Researcher: The target is a DUF4326 domain-containing protein from Actinomycetes: MRTTVIDLHGRRDHPAYDPALNPNVIYIGRYQGWGAGRILLGHPLGNPFSVKRFGLYESLVKYADWLFSDAERVVLARSLRGKTLGCWCLDTRPACHGLIVAAVADDDLGRIAAVLELALEARP

The starting binder is a nanobody, numbered sequentially along its chain: QVQLQESGGGLVQAGGSLRLSCAASGSNFSRSIMGWYRQAPGKQREFVAISFIGGSVYAGSVKGRFTISRDNAKNTVYLQMNSLEPEDTAVYYCNVRRRRRQYWGQGTQVTVSA

Predicted complex (target, then binder):
Amino acid sequence: MRTTVIDLHGRRDHPAYDPALNPNVIYIGRYQGWGAGRILLGHPLGNPFSVKRFGLYESLVKYADWLFSDAERVVLARSLRGKTLGCWCLDTRPACHGLIVAAVADDDLGRIAAVLELALEARP
Amino acid sequence: QVQLQESGGGLVQAGGSLRLSCAASGSNFSRSIMGWYRQAPGKQREFVAISFIGGSVYAGSVKGRFTISRDNAKNTVYLQMNSLEPEDTAVYYCNVRRRRRQYWGQGTQVTVSA
């Protein structure tokens, strides 16, 4: 079963989503807080390397290094096989950390090369 | 007309080392993603390692034993293989990705005897 990534922007299944509405979607991003107590807990595999700070390519390079530096993170990524991973990235960007997680989950690490190539080609 | 030429394969005893080289010609690949894949008889080609600007990724079965490196001046990628095991026996292929195209070498045989 293939692991997929979807963009959560503009979906009826808002980021603070009720699991009953989206039982197969795992939020893979960082902690989000909105006013009035609305919270979306971050996933342990959320990307700690801000695209705004580093740019897309460098962010994803740092992410891949970070992911593989800890065997527990690789095990966690593999546990997500067959899930749909939700994030904020793909509305405006050609690649995101979720695609790296999906490649690890499916044990198809060659896909990381494709993800990084997309990020590299998007550099200004 | 991109050309990739692998070399450095051969027969080695378990526990030994080999260094594979892949020289690329016909374009400059210094900013490309370069890597190694392998195929044992009767099996699908499998990922070994990739090198990119800023880092590298390894298959779990080779991490800690294999090291990918590159020499951009020579347009060449290397795979240093240490602590070789019989299950590493395969044809090893160089791969380069550029502008959404992939290029493959002809392969070099690595045979690890017990």

Where does it sit?

Modeller: On a mostly helical surface spanning the target's Tyr57 to Ser69 and Leu109 to Glu121. The binder's CDR2 covers nonpolar residues, including the target's Val61, Phe68 and Ile112, while CDR3 arginines meet the target's Glu117 and Glu121. All structures and outcomes here are computed, not measured. Each mutant is built on and compared with the best design so far, the incumbent.

Researcher: How would F52A change the interaction with the target?

Modeller: It is predicted to strengthen it, and is kept. In CDR2, Phe52 lies against the target's Val61 and Leu116; alanine retains only Val61. The pose shifts, bringing binder Phe47 onto target Phe68 and binder Lys63 into a salt bridge with target Asp65. Removing the ring may let the nanobody settle better.

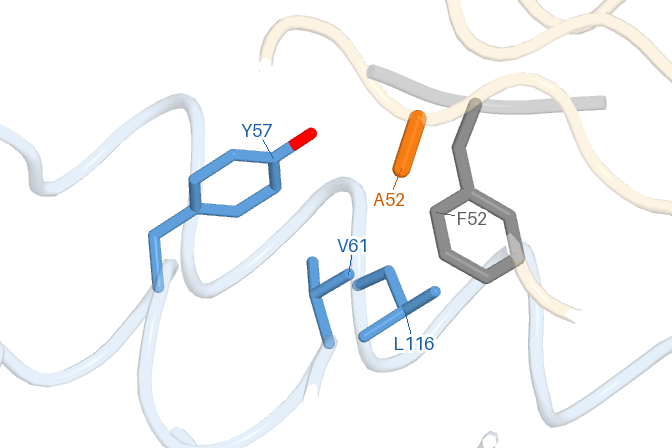
F52A beside target Tyr57, Val61 and Leu116, with the old side chain gray, the new one orange and target residues blue. In every panel, a dashed line is a polar contact in that particular model; the text goes by what most predictions agree on, which may be fewer bonds.

Researcher: Does R97I+R100N make it a weaker binder?

Modeller: Yes, far weaker in the prediction, with no reliable pose. These CDR3 arginines form salt bridges in the incumbent, Arg97 with the target's Glu117 and Arg100 with its Glu121. Neutral replacements cannot do that, a plausible cause, though the two losses can't be separated.

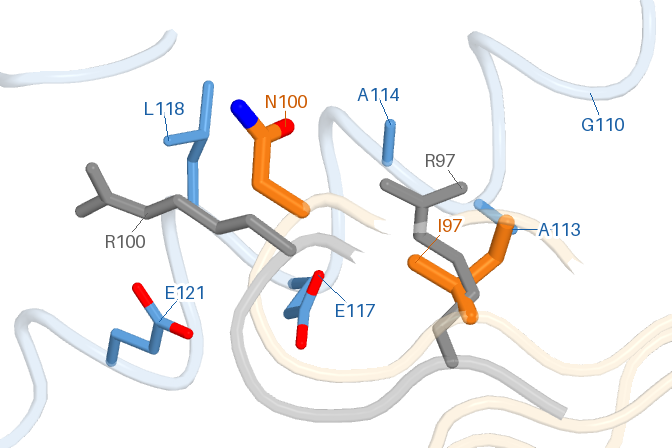
R97I+R100N near target Ala113, Ala114, Glu117 and Glu121.

Researcher: Is Y58W+R97Y bad news for binding?

Modeller: Yes, predicted binding suffers. Tryptophan at CDR2 position 58 only grazes the target's Asp65 and Phe68, as tyrosine does. Tyr97 rests on the target's Gly110, Ala113 and Ala114 but gives up the Glu117 salt bridge, which seems the likelier cost.

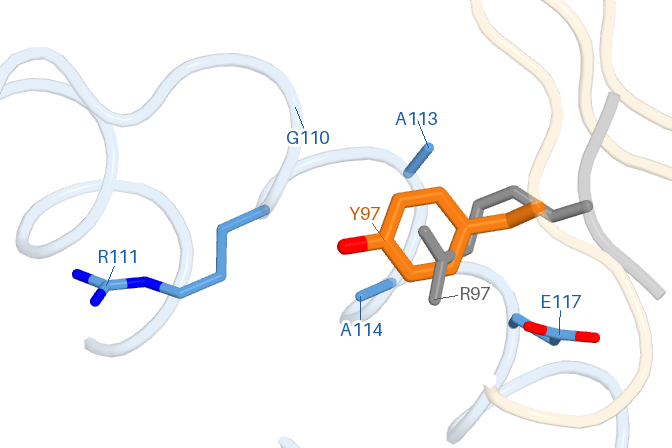
R97Y near target Gly110, Ala113, Ala114 and Glu117.

Researcher: Does I33K improve affinity?

Modeller: No, computed affinity drops sharply, and the placement becomes uncertain. Ile33 in CDR1 fits against the target's Tyr57, Ala113 and Glu117. Despite that nearby acid, lysine probably puts a charge where nonpolar packing is needed.

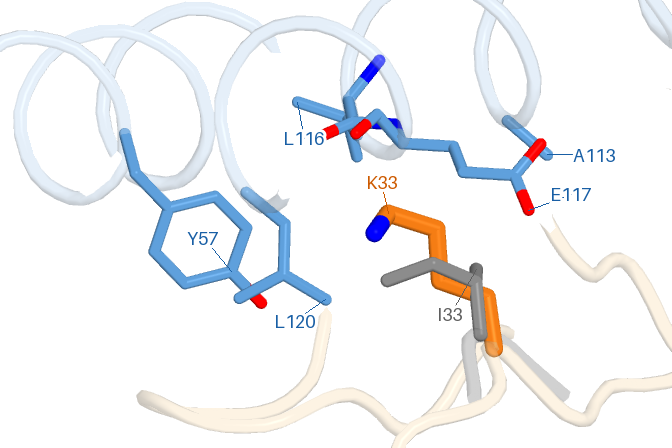
I33K, laid onto the earlier pose, near target Tyr57, Ala113, Leu116 and Glu117.

Researcher: With I50V+S56D, is binding tightened or loosened?

Modeller: Greatly loosened, by the look of the prediction, which finds no dependable pose. Both sit in CDR2. Valine shortens a side chain that touches the target's Ile112, and aspartate replaces a serine that brushes the target's Asp65. Lost packing or charge repulsion could each be responsible.

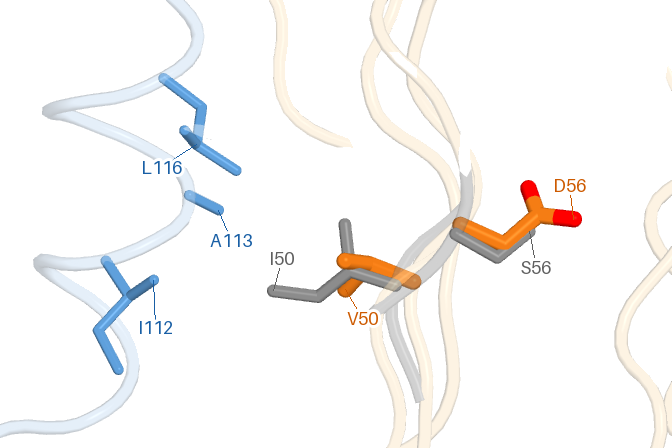
I50V+S56D, laid onto the earlier pose, with target Ile112, Ala113 and Leu116.

Researcher: Tighter or looser after R31L+V57M?

Modeller: Much looser, as modelled, without a trustworthy pose. Arg31 in CDR1 hardly reaches the target's Leu120, whereas Val57 in CDR2 sits against its Ala64 and Asp65. Long, flexible methionine may fit there poorly, but it isn't tested alone.

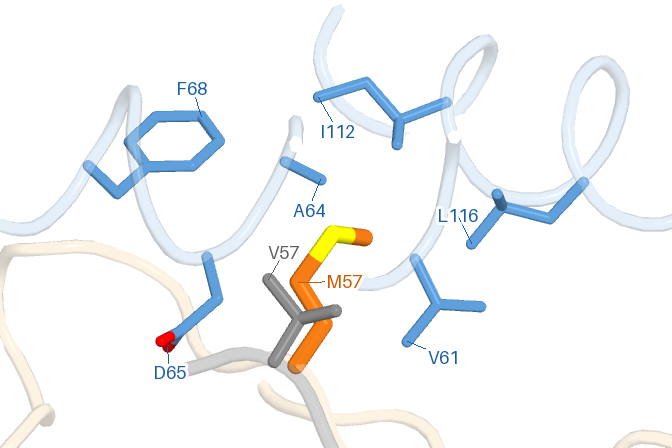
V57M near target Val61, Ala64, Asp65 and Phe68.

Researcher: What would V57H do to the interaction?

Modeller: It is expected to weaken it greatly, leaving no credible pose. This single change shows that binder position 57 is sensitive. A flat, polar ring presumably cannot nestle against the target's Ala64 and Asp65 as valine does.

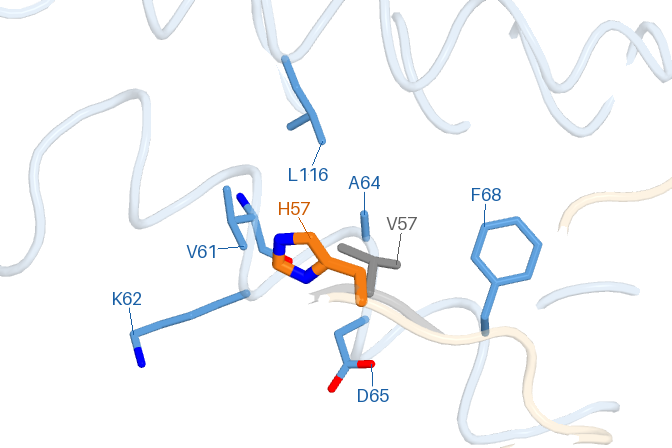
V57H, laid onto the earlier pose, near target Val61, Ala64, Asp65 and Phe68.

Researcher: Does I50F+R100K weaken binding?

Modeller: Yes, severely in the prediction, and no convincing pose remains. Phenylalanine may crowd the target's Ile112, where binder Ile50 rests. Lysine keeps Arg100's charge but offers fewer hydrogen bonds to the target's Glu121. Either could matter.

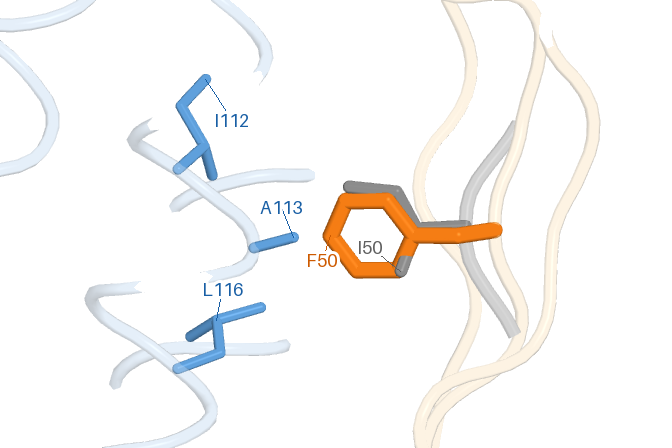
I50F near target Ile112, Ala113 and Leu116.

Researcher: Is G55Y+V57I bad news?

Modeller: No, good news: predicted binding rises greatly, and this becomes the incumbent. Gly55 in CDR2 only skims the target's Val61, but tyrosine spreads across its Tyr57, Glu58 and Val61. Binder Ile57 keeps valine's contacts with target Ala64 and Asp65 and adds Val61. Together they seem to cover this helix more fully.

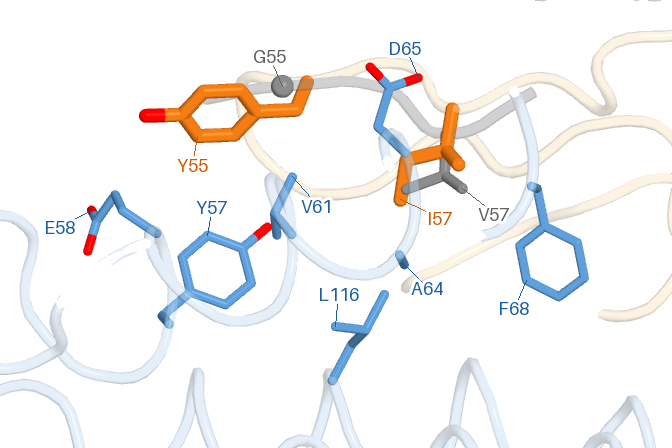
G55Y+V57I near target Tyr57, Glu58, Val61, Ala64 and Asp65.

Researcher: Can you tell me whether I50S+I57A improves affinity?

Modeller: No, modelled affinity falls steeply, with no settled pose. Binder Ile50 by now touches the target's Ile112 and Ala113 only lightly, while binder Ile57 covers its Val61, Ala64 and Asp65. Shrinking both probably removes too much nonpolar surface.

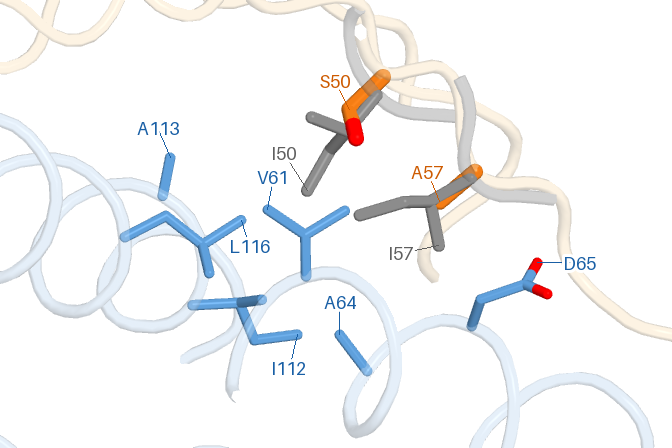
I50S+I57A, laid onto the earlier pose, near target Val61, Ala64, Asp65 and Ile112.

Researcher: With R97K, is binding tightened or loosened?

Modeller: Loosened considerably, according to the prediction. Lysine preserves the salt bridge to the target's Glu117 and the contacts with its Ala113 and Ala114, losing only the packing against Glu117. That hardly explains so large a drop, but charge alone appears insufficient here.

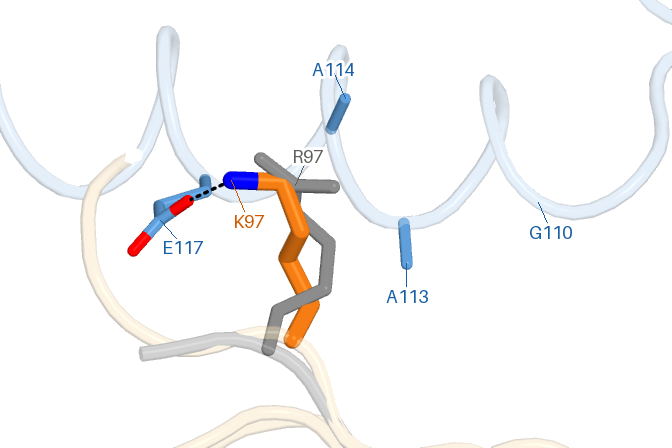
R97K near target Ala113, Ala114 and Glu117.

Researcher: Tighter or looser after I57V+R97K?

Modeller: Far looser in the model, which cannot place it reliably. Valine trims the binder's side chain facing target Val61, Ala64 and Asp65. Since R97K is already very costly alone, this says little about valine itself.

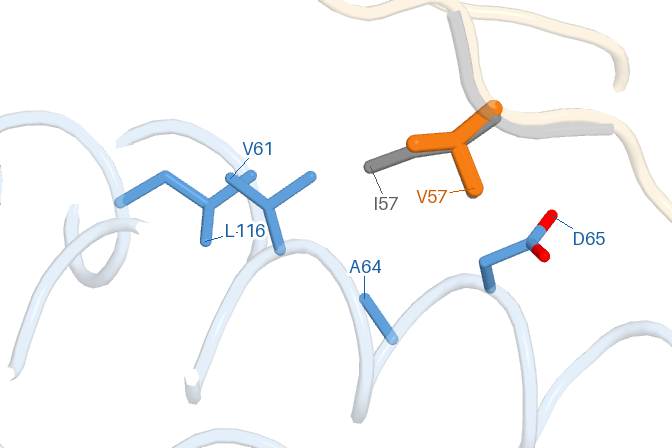
I57V, laid onto the earlier pose, near target Val61, Ala64 and Asp65.

Researcher: How would I33A+R97L affect the interaction?

Modeller: It would weaken it, by the prediction. Ala33 keeps the target's Ala113 but loses Ile33's reach to Leu116 and Glu117. Leu97 matches arginine's packing without the salt bridge. New hydrogen bonds from the binder's framework to the target's Arg78 apparently don't compensate.

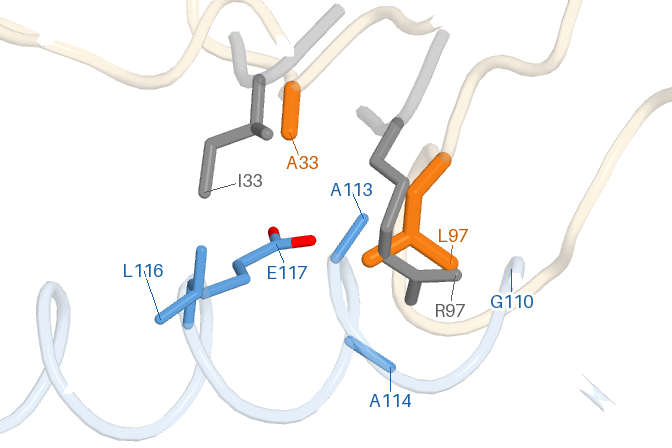
I33A+R97L near target Ala113, Ala114, Leu116 and Glu117.

Researcher: Does Y55V make it a weaker binder?

Modeller: Yes, weaker as computed. Valine touches the target's Val61 and Asp65 but abandons its Tyr57 and Glu58. The pose shifts, and binder Phe47 leaves target Phe68. This single change suggests that the ring's reach matters at binder position 55.

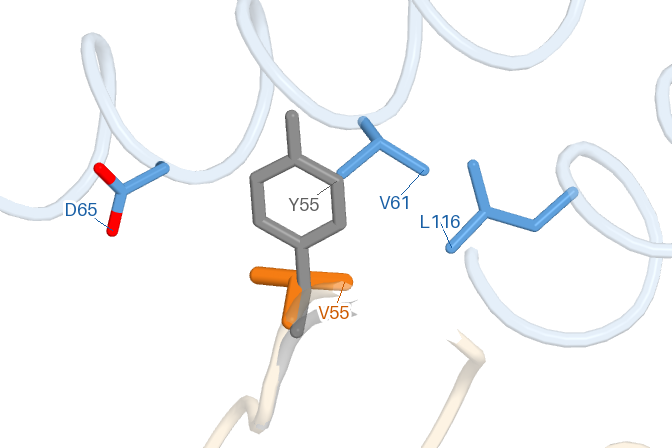
Y55V, with the old binder laid onto the new pose, near target Val61, Asp65 and Leu116.

Researcher: Is N28D+Y55G bad news for binding?

Modeller: Yes, binding is predicted to suffer. Position 28 in CDR1 has no steady target contact either way. Glycine loses the tyrosine's packing on the target's Tyr57, Glu58 and Val61, and a backbone hydrogen bond from binder Gly60 to target Phe68 disappears. Given Y55V, the missing ring is the likelier cause.

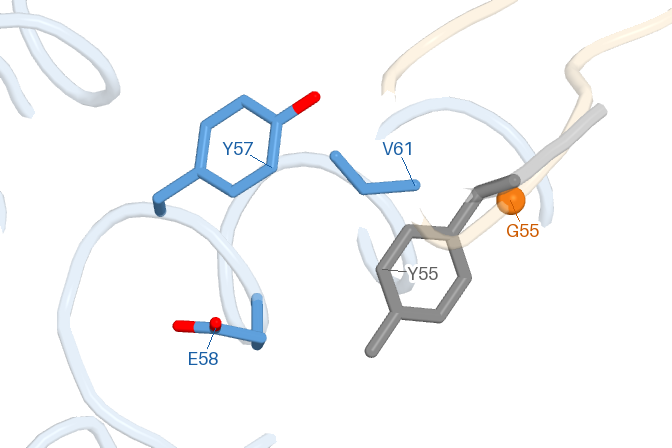
Y55G near target Tyr57, Glu58 and Val61.

Researcher: Does I33V+I57Y improve affinity?

Modeller: No, predicted affinity drops heavily, and the pose is unresolved. Valine shortens the binder's side chain facing target Ala113, Leu116 and Glu117. Tyrosine may be too bulky for isoleucine's place against target Val61, Ala64 and Asp65. Their shares of the loss are unknown.

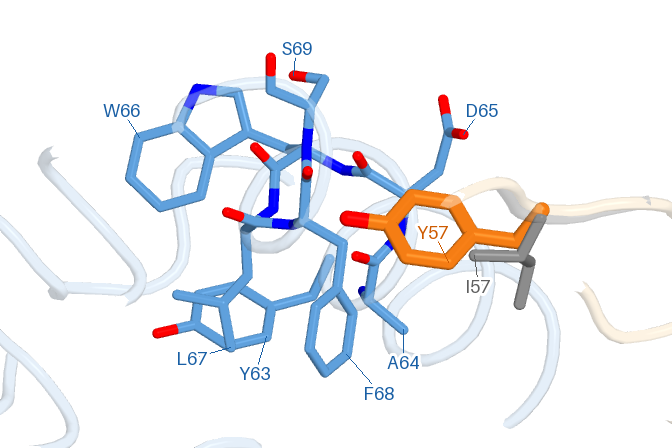
I57Y, laid onto the earlier pose, near target Ala64, Asp65 and Phe68.

Researcher: With A52S, is binding tightened or loosened?

Modeller: Seemingly neither, in the prediction, so alanine stays. It has only glancing contact with the target's Tyr57 and Val61, while serine hydrogen-bonds to that tyrosine. The bond may merely repay the cost of taking a hydroxyl out of water.

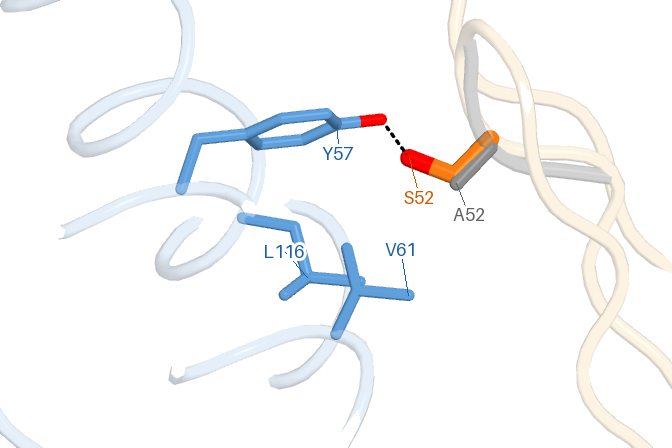
A52S near target Tyr57, Val61 and Leu116.

Researcher: Tighter or looser after S56R+Y58R?

Modeller: Tighter, as modelled, and both changes are kept. These CDR2 arginines only brush the target's Asp65, with no salt bridge. Elsewhere, binder Arg45 gains a backbone hydrogen bond to target Arg78, and binder Gln102 and Trp104 settle on target Gly110. Longer-range attraction to the acidic helix may help, but local contacts don't explain the gain.

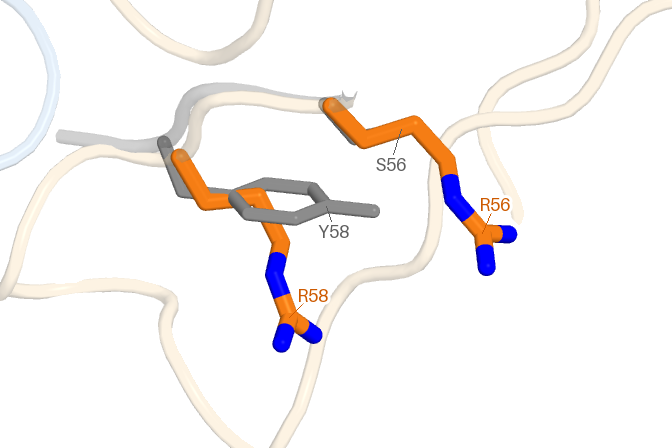
S56R+Y58R, with no target residue close enough to be drawn.

Researcher: How would A59V+R97Y change the interaction?

Modeller: It is predicted to weaken it greatly. Val59 in CDR2 makes fuller contact with the target's Phe68 than alanine does. Tyr97 still lies on the target's Ala113, Ala114 and Glu117 but forms no salt bridge, and the new contacts of binder Arg45 and Trp104 vanish. Earlier mutants point toward the lost arginine, though valine may contribute.

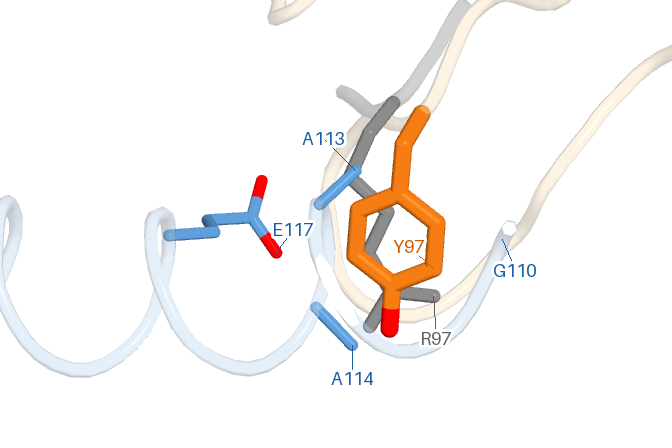
R97Y near target Gly110, Ala113, Ala114 and Glu117.

Researcher: Which design comes out best?

Modeller: The one carrying F52A+G55Y+S56R+V57I+Y58R, predicted to bind far better than the start, with a confidently modelled interface: QVQLQESGGGLVQAGGSLRLSCAASGSNFSRSIMGWYRQAPGKQREFVAISAIGYRIRAGSVKGRFTISRDNAKNTVYLQMNSLEPEDTAVYYCNVRRRRRQYWGQGTQVTVSA

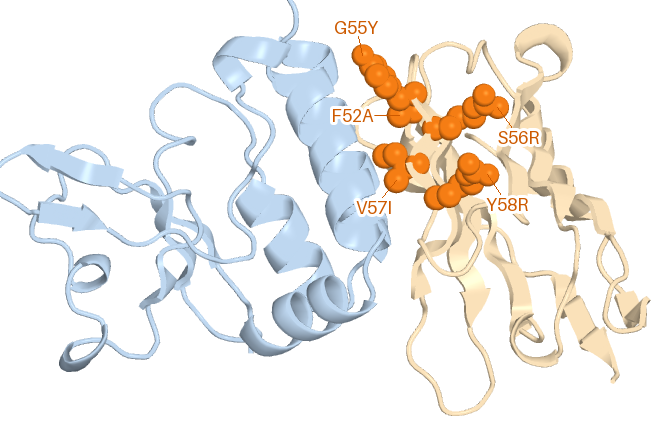
The whole final complex, target pale blue and binder pale orange, with side chains that differ from the start as orange spheres.

Researcher: What does this target want from a binder?

Modeller: The predictions favor close packing by CDR2 on the target's Tyr57 to Asp65 stretch: tyrosine at binder position 55, a branched nonpolar residue such as isoleucine at 57, and a small alanine or serine at 52. Arginines at 56 and 58 are favored as a pair, for unclear reasons.

On the other helix, they favor binder Ile33 against target Ala113, Leu116 and Glu117, and binder Arg97 paired with Glu117. Binder Ile50 on target Ile112 and binder Arg100 on target Glu121 also look worth keeping, though neither is changed alone. The framework adds support, with its Tyr37 on target Leu109, its Phe47 on target Phe68 and its Gln44 on target Arg78.

In the binder, the predictions argue against lysine at 33, histidine and probably other bulky residues at 57, shrinking Tyr55, and replacing Arg97, even with another positive charge.